# Reshaping a minibinder against a plant methionine sulfoxide reductase

A tryptophan, set in a loop just past a cysteine and two glycines, marked the site on this target, a peptide-methionine (R)-S-oxide reductase from flowering plants. The binder was a 79-residue helical miniprotein. All structures and outcomes here were computed, and none was confirmed by experiment.

Target sequence: MAAAAATGSVQKGEEEWRAVLSPEQFRILRQKGTEYPGTGEYVDFNKEGIYGCAGCKTPLYKSTTKFNAGCGWPAFFDGIPGAITRTVDPDGRRIEINCAACGGHLGHVFKGEGFGTPTDERHCVNSVSLKFSPAEPSL

Starting binder: MKISEKIYKRVMRNMKATLEMLEFGDEELYRRMKKAYNFFKKHGKDAFPEEFAEELEKNEGSERLFSKVLVRLVFKYFQ

Folding the sequences together gives this model.
């Protein structure tokens, strides 16, 4: 019974989300917005730990899968198993990635770009959708 | 200063990746970035504004600063 995240296990109404999310978190996680490139907390961020969903705290990415894609958003080549769902955008061209537990918008995943990572995928994720937890306590 | 080939190639890769991430999300930034990308793809690195080249060379080690310079460039030169 110990799944990392269950699909749809965290459900809140819009007003409940507005009460617990900042306006920018709501715009991105619930309204599918995108932060400006280079503005996010986790751009150039290299600490070891786990990135969870900012809305529901479900673990989403390990720091060991983070890499420098040069695009101005945090990039990961793989998600924690079961934590990420994928949805083809209405135009059929992009693949949206969401937190499997709450449906929060994370960003998009791109394939075949030749970055030399183990998966040849780039999960391009808004920093505002994430909350980092360090592997080691601060001294 | 003239932009180096190395940094210019990185600019072009960054612009393409940014367009893919933004795809009609922020209409103004997307529109300007697309015009800039197409302009440089057509005209090559010699058309790159020298005032931004030095700043990009200095900041090649930071995705944050590199991206912010490119955003400033497109808002200044590409309507």
């Amino acid at each position: 019974m110990a799944a990392a995240a269950a699909t749809g296990s965290v459900q809140k109404g819009e007003e409940e989300w507005r009460a617990v999310l900042s306006p920018e978190q709501f715009r991105i996680l619930r309204q599918k917005g995108t932060e400006y490139p280079g503005t996010g907390e986790y751009v150039d961020f290299n600490k070891e730990g786990i990135y969870g969903c900012a809305g529901c705290k479900t673990p989403l990415y390990k720091s060991t899968t983070k890499f420098n894609a040069g695009c101005g958003w945090p990039a990961f080549f793989d998600g924690i198993p079961g934590a990420i769902t994928r949805t083809v955008d209405p135009d059929g061209r992009r693949i949206e990635i969401n937190c499997a537990a709450c449906g929060g918008h994370l960003g998009h995943v791109f394939k075949g770009e030749g970055f030399g990572t183990p998966t040849d995928e780039r999960h391009c994720v808004n920093s505002v959708s994430l909350k980092f937890s360090p592997a080691e306590p601060s001294l | 200063m003239k932009i180096s080939e190395k940094i210019y190639k990185r600019v072009m890769r960054n612009m393409k990746a940014t367009l893919e991430m933004l795809e009609f999300g922020d209409e103004e930034l997307y529109r300007r970035m697309k015009k800039a990308y197409n302009f440089f793809k057509k005209h090559g690195k010699d058309a790159f504004p020298e005032e931004f080249a030095e700043e990009l060379e200095k900041n090649e080690g930071s995705e944050r600063l590199f991206s912010k310079v490119l955003v400033r460039l497109v808002f200044k030169y590409f309507q």

The binder's helix 1 lay across target W73, C71 and F115, while helix 4 met the target's Y36–D44 loop. Below, replacements are always in the binder, and the residues they touch belong to the target. The baseline is the best design up to that point.

## N14→S + G25→S

N14 hydrogen-bonded to the backbone of target G70, and G25 had no steady partner. Following these replacements, predicted binding was enhanced, and this design became the baseline. S14 kept the bond, S25 grazed T34, and binder T18 gained a bond to the C71 backbone, although contacts with R122, T34 and Y36 were lost elsewhere. The shorter serine may have let helix 1 settle closer, but neither replacement was tested alone.

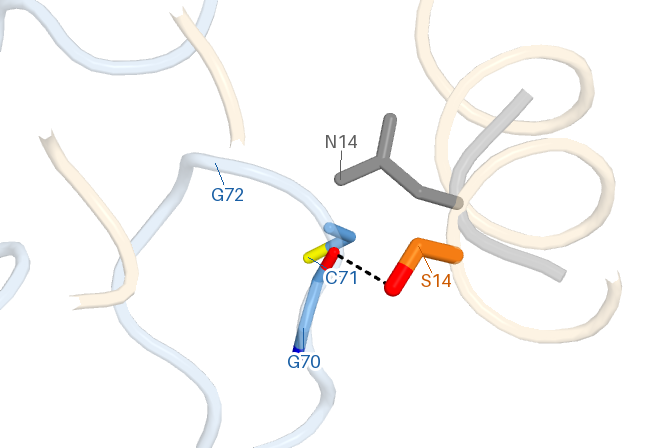
N14→S beside target G70, C71 and G72, with the old side chain gray, the new one orange and target residues blue. Here and below, any dashes link polar atoms that lie close in one sampled model; a bond that most other predictions lack is treated as absent in the text.

## A17→L + M21→H + E60→D + V69→A

A17 touched target C71, M21 lay against T34, W73 and C124, and binder E60 and V69 had no lasting contacts. The complex was predicted to hold about as tightly as the baseline, which stayed. L17 additionally reached F115 and R122, while H21 traded T34 for a bond to the C124 backbone.

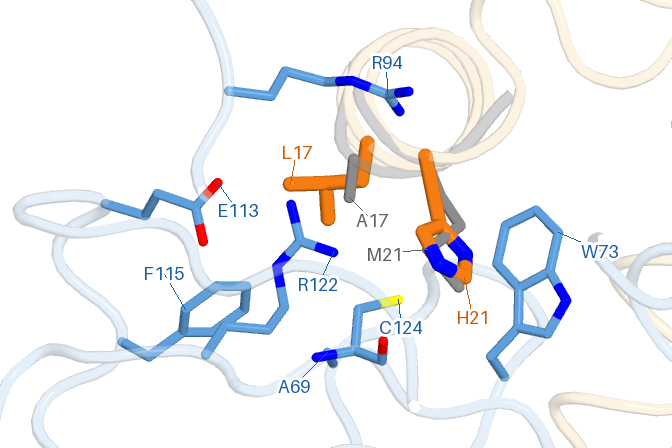
M21→H and A17→L among target W73, F115, R122 and C124.

## E20→K

E20, in helix 1, rested on target F110 and made a backbone bond to R94. The variant was computed to be affinity-enhancing and became the baseline. K20 kept both contacts and formed a salt bridge with E113, while the backbone of binder A17 bonded to R122. Pairing with a nearby acid was the likely benefit.

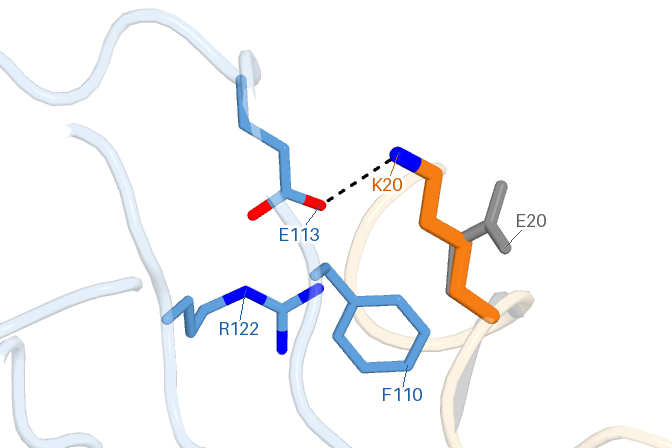
E20→K with target F110, E113 and R122.

## A17→G + K20→E + S25→Q + S67→T

A17 bonded to target R122, K20 paired with E113, S25 touched T34, and S67 brushed P37 and its surroundings. Predicted affinity stayed about the same, and the baseline stood. G17 made only glancing contact, Q25 kept T34, and T67 settled against P37 and G38. E20 sat near E113 but bridged to R122, which, along with the threonine's packing, may have offset losing the lysine.

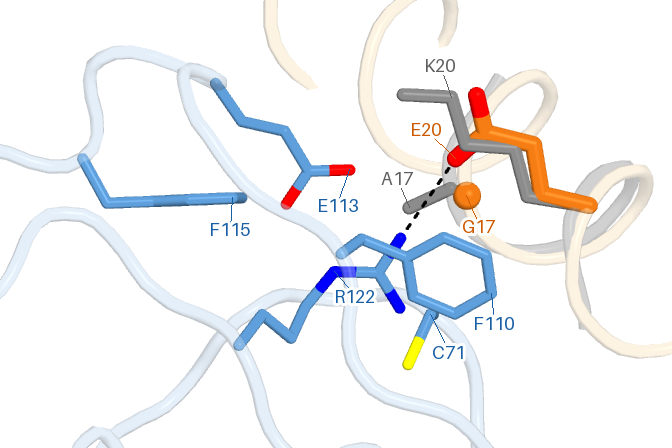
K20→E and A17→G near target C71, E113 and R122.

## R10→D + L22→Y

R10 had no steady partner, and L22 leaned on target W73. With these replacements, predicted binding fell sharply, and they were discarded. No reliable bound arrangement emerged, so there were no contacts to read. Tyrosine may have crowded W73, though the charge reversal on helix 1 could also have been responsible.

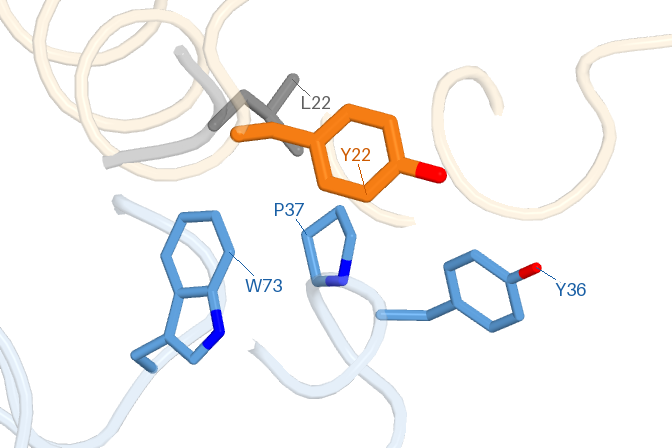
L22→Y beside target Y36, P37 and W73.

## R10→Q + K20→R + M21→Y + R64→M

R10 was free of the target, K20 paired with E113, M21 sat against W73 and C124, and R64 bonded to the G38 and G40 backbone. The modelled complex bound far less tightly than the baseline and was dropped. R20 kept the salt bridge but approached R122, and Y21 pushed on to G107, H108 and N126. M64 lost both side-chain bonds. That loss or the tyrosine's bulk could have outweighed the added contacts.

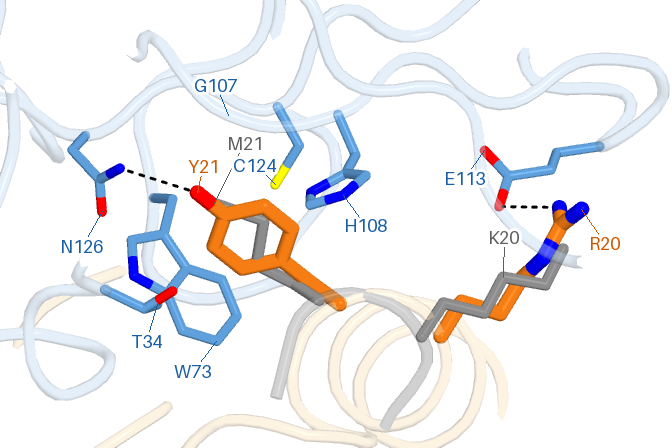
M21→Y and K20→R with target W73, H108, E113 and N126.

## S14→F + E23→P + S25→R + F75→K

S14 bonded to target G70, E23 formed a salt bridge with R94, S25 touched T34, and F75 grazed Y36. The variant was predicted to be affinity-lowering and was not kept. F14 lay on G70 and C71 without the hydrogen bond, P23 lost the bridge, and R25 left the surface. A new bond from K75 to Y36 apparently did not compensate.

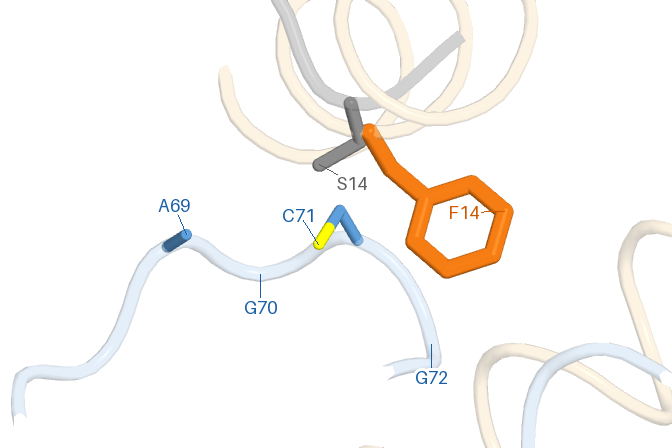
S14→F against target A69, G70, C71 and G72.

## R10→M + A17→E + E23→D + L65→F

A17 bonded to target R122 and E23 paired with R94, whereas binder R10 and L65 touched nothing consistently. Predicted affinity went down steeply, leaving the baseline in place. E17 bridged to R122 but brought its charge near E113, and the shorter D23 lost R94. Either change could have hurt.

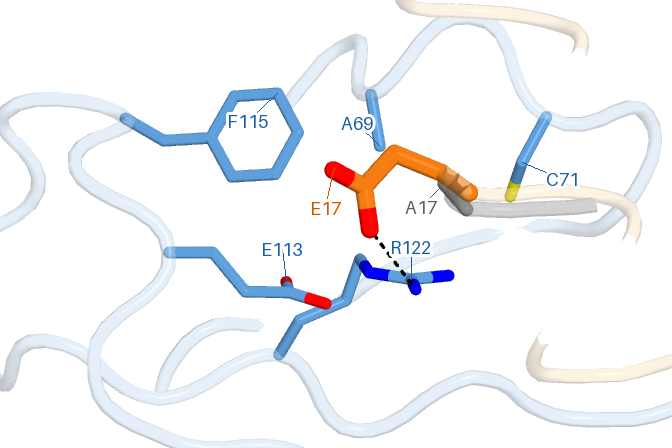
A17→E among target C71, E113, F115 and R122.

## A17→L

A17 met target R122 through its backbone. Following this replacement, predicted binding was essentially unaltered, and alanine stayed. Leucine lay against C71, F115 and R122, so there was evidently room for it, but the extra packing brought no clear gain.

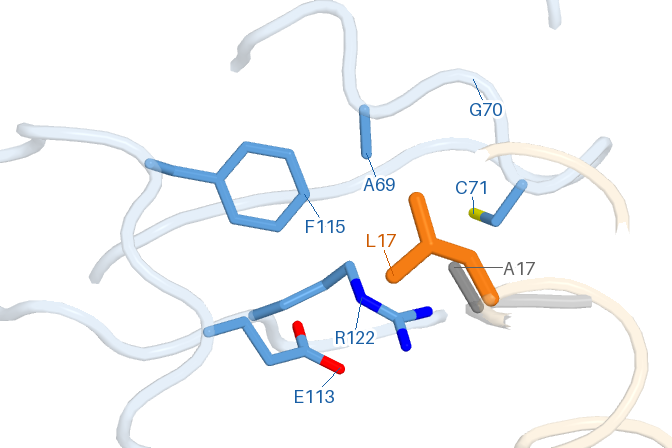
A17→L with target C71, F115 and R122.

## A17→D + M21→T

A17 bonded to target R122, and M21 spanned T34, W73 and C124. The complex was predicted to be much weaker than the baseline and was set aside. D17 paired with R122 but sat near E113, as glutamate had, suggesting that an acid suited this spot poorly. T21 lost T34 and bonded to R122, and its branched side chain may also have strained the helix.

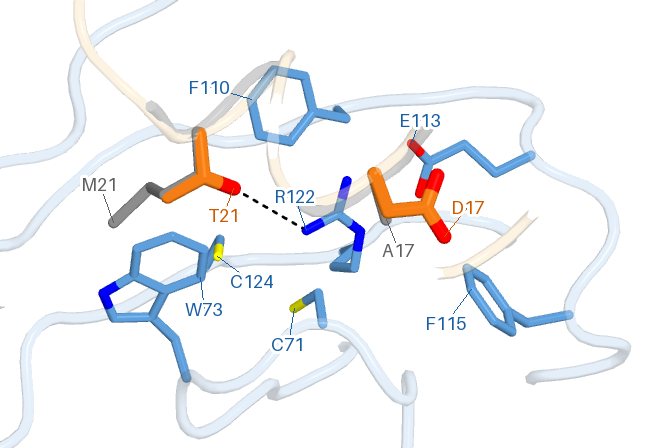
M21→T and A17→D near target W73, E113, R122 and C124.

## A17→L + M21→H + S25→H + R72→E

A17 met target R122, M21 lay on T34, W73 and C124, S25 touched T34, and binder R72 had no steady partner. The variant came out as affinity-lowering in the prediction and was dropped. L17 packed as before, H21 lost T34, and H25 bonded to T34 and R94. These contacts did not explain the decline. The first two replacements had been tolerated in an earlier combination, which cast some suspicion on the other two.

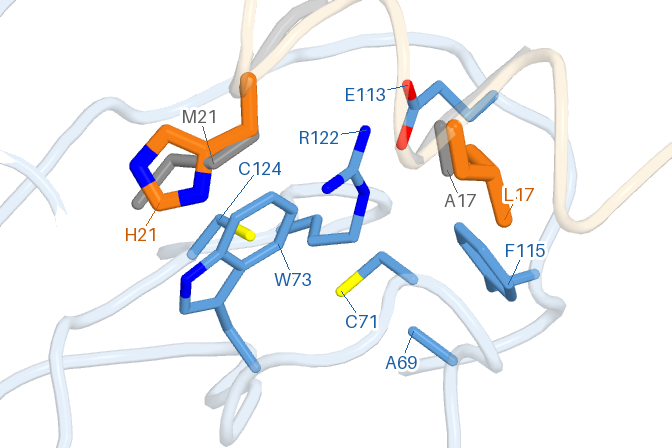
M21→H and A17→L beside target C71, W73, F115 and C124.

## A17→S + K20→Y + E23→M + F75→M

A17 bonded to target R122, K20 and E23 formed salt bridges with E113 and R94, and F75 brushed Y36. Predicted affinity dropped greatly, and the baseline remained. S17 bonded to R122 and M75 lost contact, while Y20 and M23 offered packing in place of the two bridges. Binder S14, T18 and M21 also lost hydrogen bonds, suggesting that helix 1 had shifted.

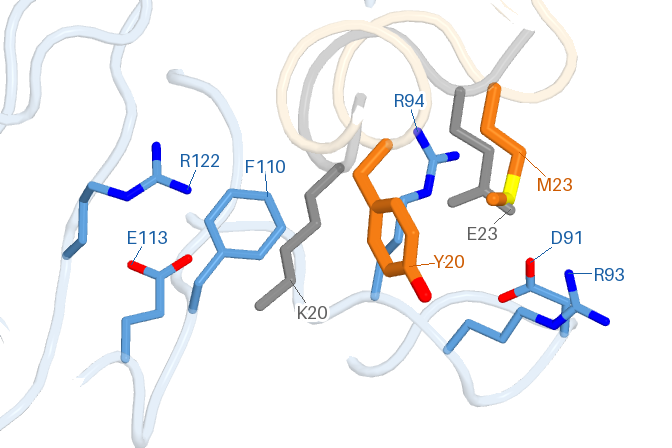
K20→Y and E23→M with target R93, R94, F110 and E113.

## S14→E

S14 hydrogen-bonded to the backbone of target G70. Following this one replacement, predicted binding was greatly reduced, so serine stayed. E14 touched G70 without bonding, and binder R64 lost its bond to G38. Unlike asparagine and serine, a charged glutamate has no side-chain hydrogen to donate, which probably made it a poor partner for this backbone.

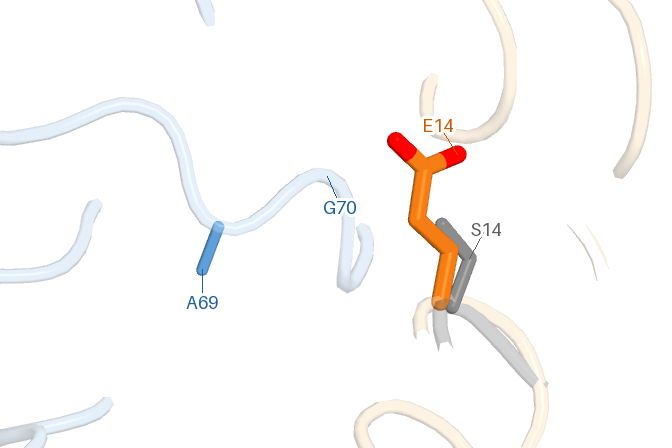
S14→E beside target A69 and G70.

## A17→L + T18→S + M21→E + F24→G

A17 bonded to target R122, T18 touched P37 and W73 and bonded to C71, M21 lay on T34, W73 and C124, and F24 had no steady partner. The complex was predicted to bind more tightly and became the baseline. L17 reached F115, and S18 kept C71 and W73. E21 retained W73 and C124 while adding a hydrogen bond to H108. G24 grazed R94, and binder S25 now bonded to T34 and R94, perhaps because glycine freed the loop. Leucine alone had been neutral, so the gain probably needed one or more of the other replacements.

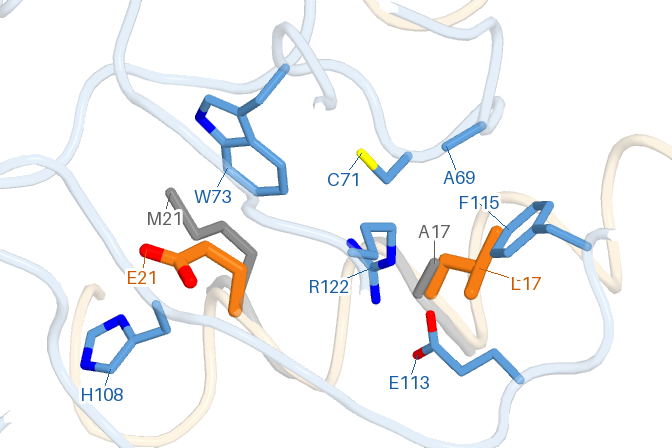
M21→E and A17→L with target W73, H108, F115 and R122.

## L17→I + S18→E + E21→R + E63→K

L17 lay on target F115, S18 bonded to C71, E21 bonded to H108, and E63, in helix 4, bonded to the backbone of G70, C71 and G72. The variant was computed to be strongly affinity-lowering and was discarded. It could not be placed on the target with confidence. Lysine could not have accepted backbone hydrogen bonds as E63 presumably did, though the new charges at 18 and 21 were also suspects.

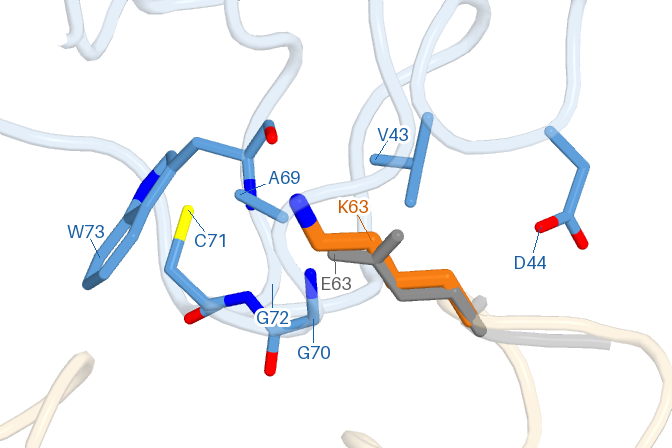
E63→K, laid onto the earlier design's pose, near target D44, G70, C71 and G72.

## L17→I + L22→V + R64→L + K68→Q

L17 touched target C71, F115 and R122, L22 leaned on W73, R64 bonded to the T39 and G40 backbone, and K68 rested on G38 and T39. Predicted affinity went down, and the baseline held. I17 and V22 kept their partners, and Q68 bonded to G38. L64 lost the arginine's side-chain bonds, as methionine had, making it a plausible but unisolated cause.

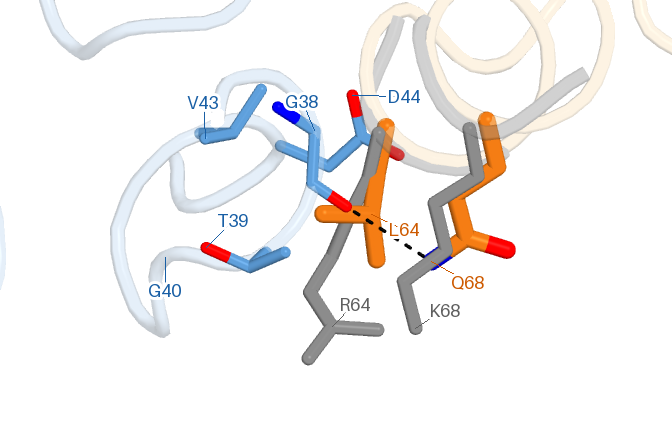
R64→L and K68→Q along target G38, T39, G40, V43 and D44.

## What the predictions favored

The best design carried N14→S + A17→L + T18→S + E20→K + M21→E + F24→G + G25→S. It was predicted to bind far better than the start, with a confidently modelled interface.

Final binder: MKISEKIYKRVMRSMKLSLKELEGSDEELYRRMKKAYNFFKKHGKDAFPEEFAEELEKNEGSERLFSKVLVRLVFKYFQ

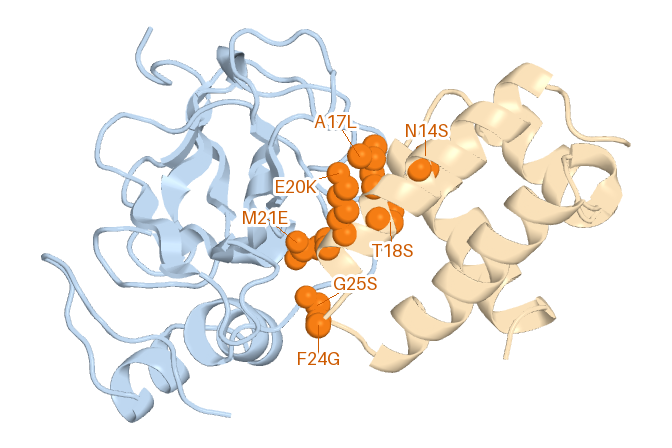
The whole final complex, with the target pale blue, the binder pale orange and side chains that differ from the start as orange spheres.

On helix 1, the predictions favored small hydrogen-bond donors at binder positions 14 and 18, facing the backbone of target G70 and C71. Position 17 accepted alanine or leucine, and lysine at 20 gained by pairing with target E113. Target W73 was covered by binder S18, E21 and L22, with E21 also reaching H108. In the following loop, E23 and S25 supplied polar partners for the target's arginines and T34.

On helix 4, the favored designs kept glutamate at 63 against the target's G70–G72 backbone and arginine at 64 against its G38–G40 backbone.

The clearest thing to avoid was glutamate at binder position 14. Acids at 17, tyrosine at 20, 21 or 22, and removal of E23, E63 or R64 also accompanied weaker predicted binding, though always alongside other replacements.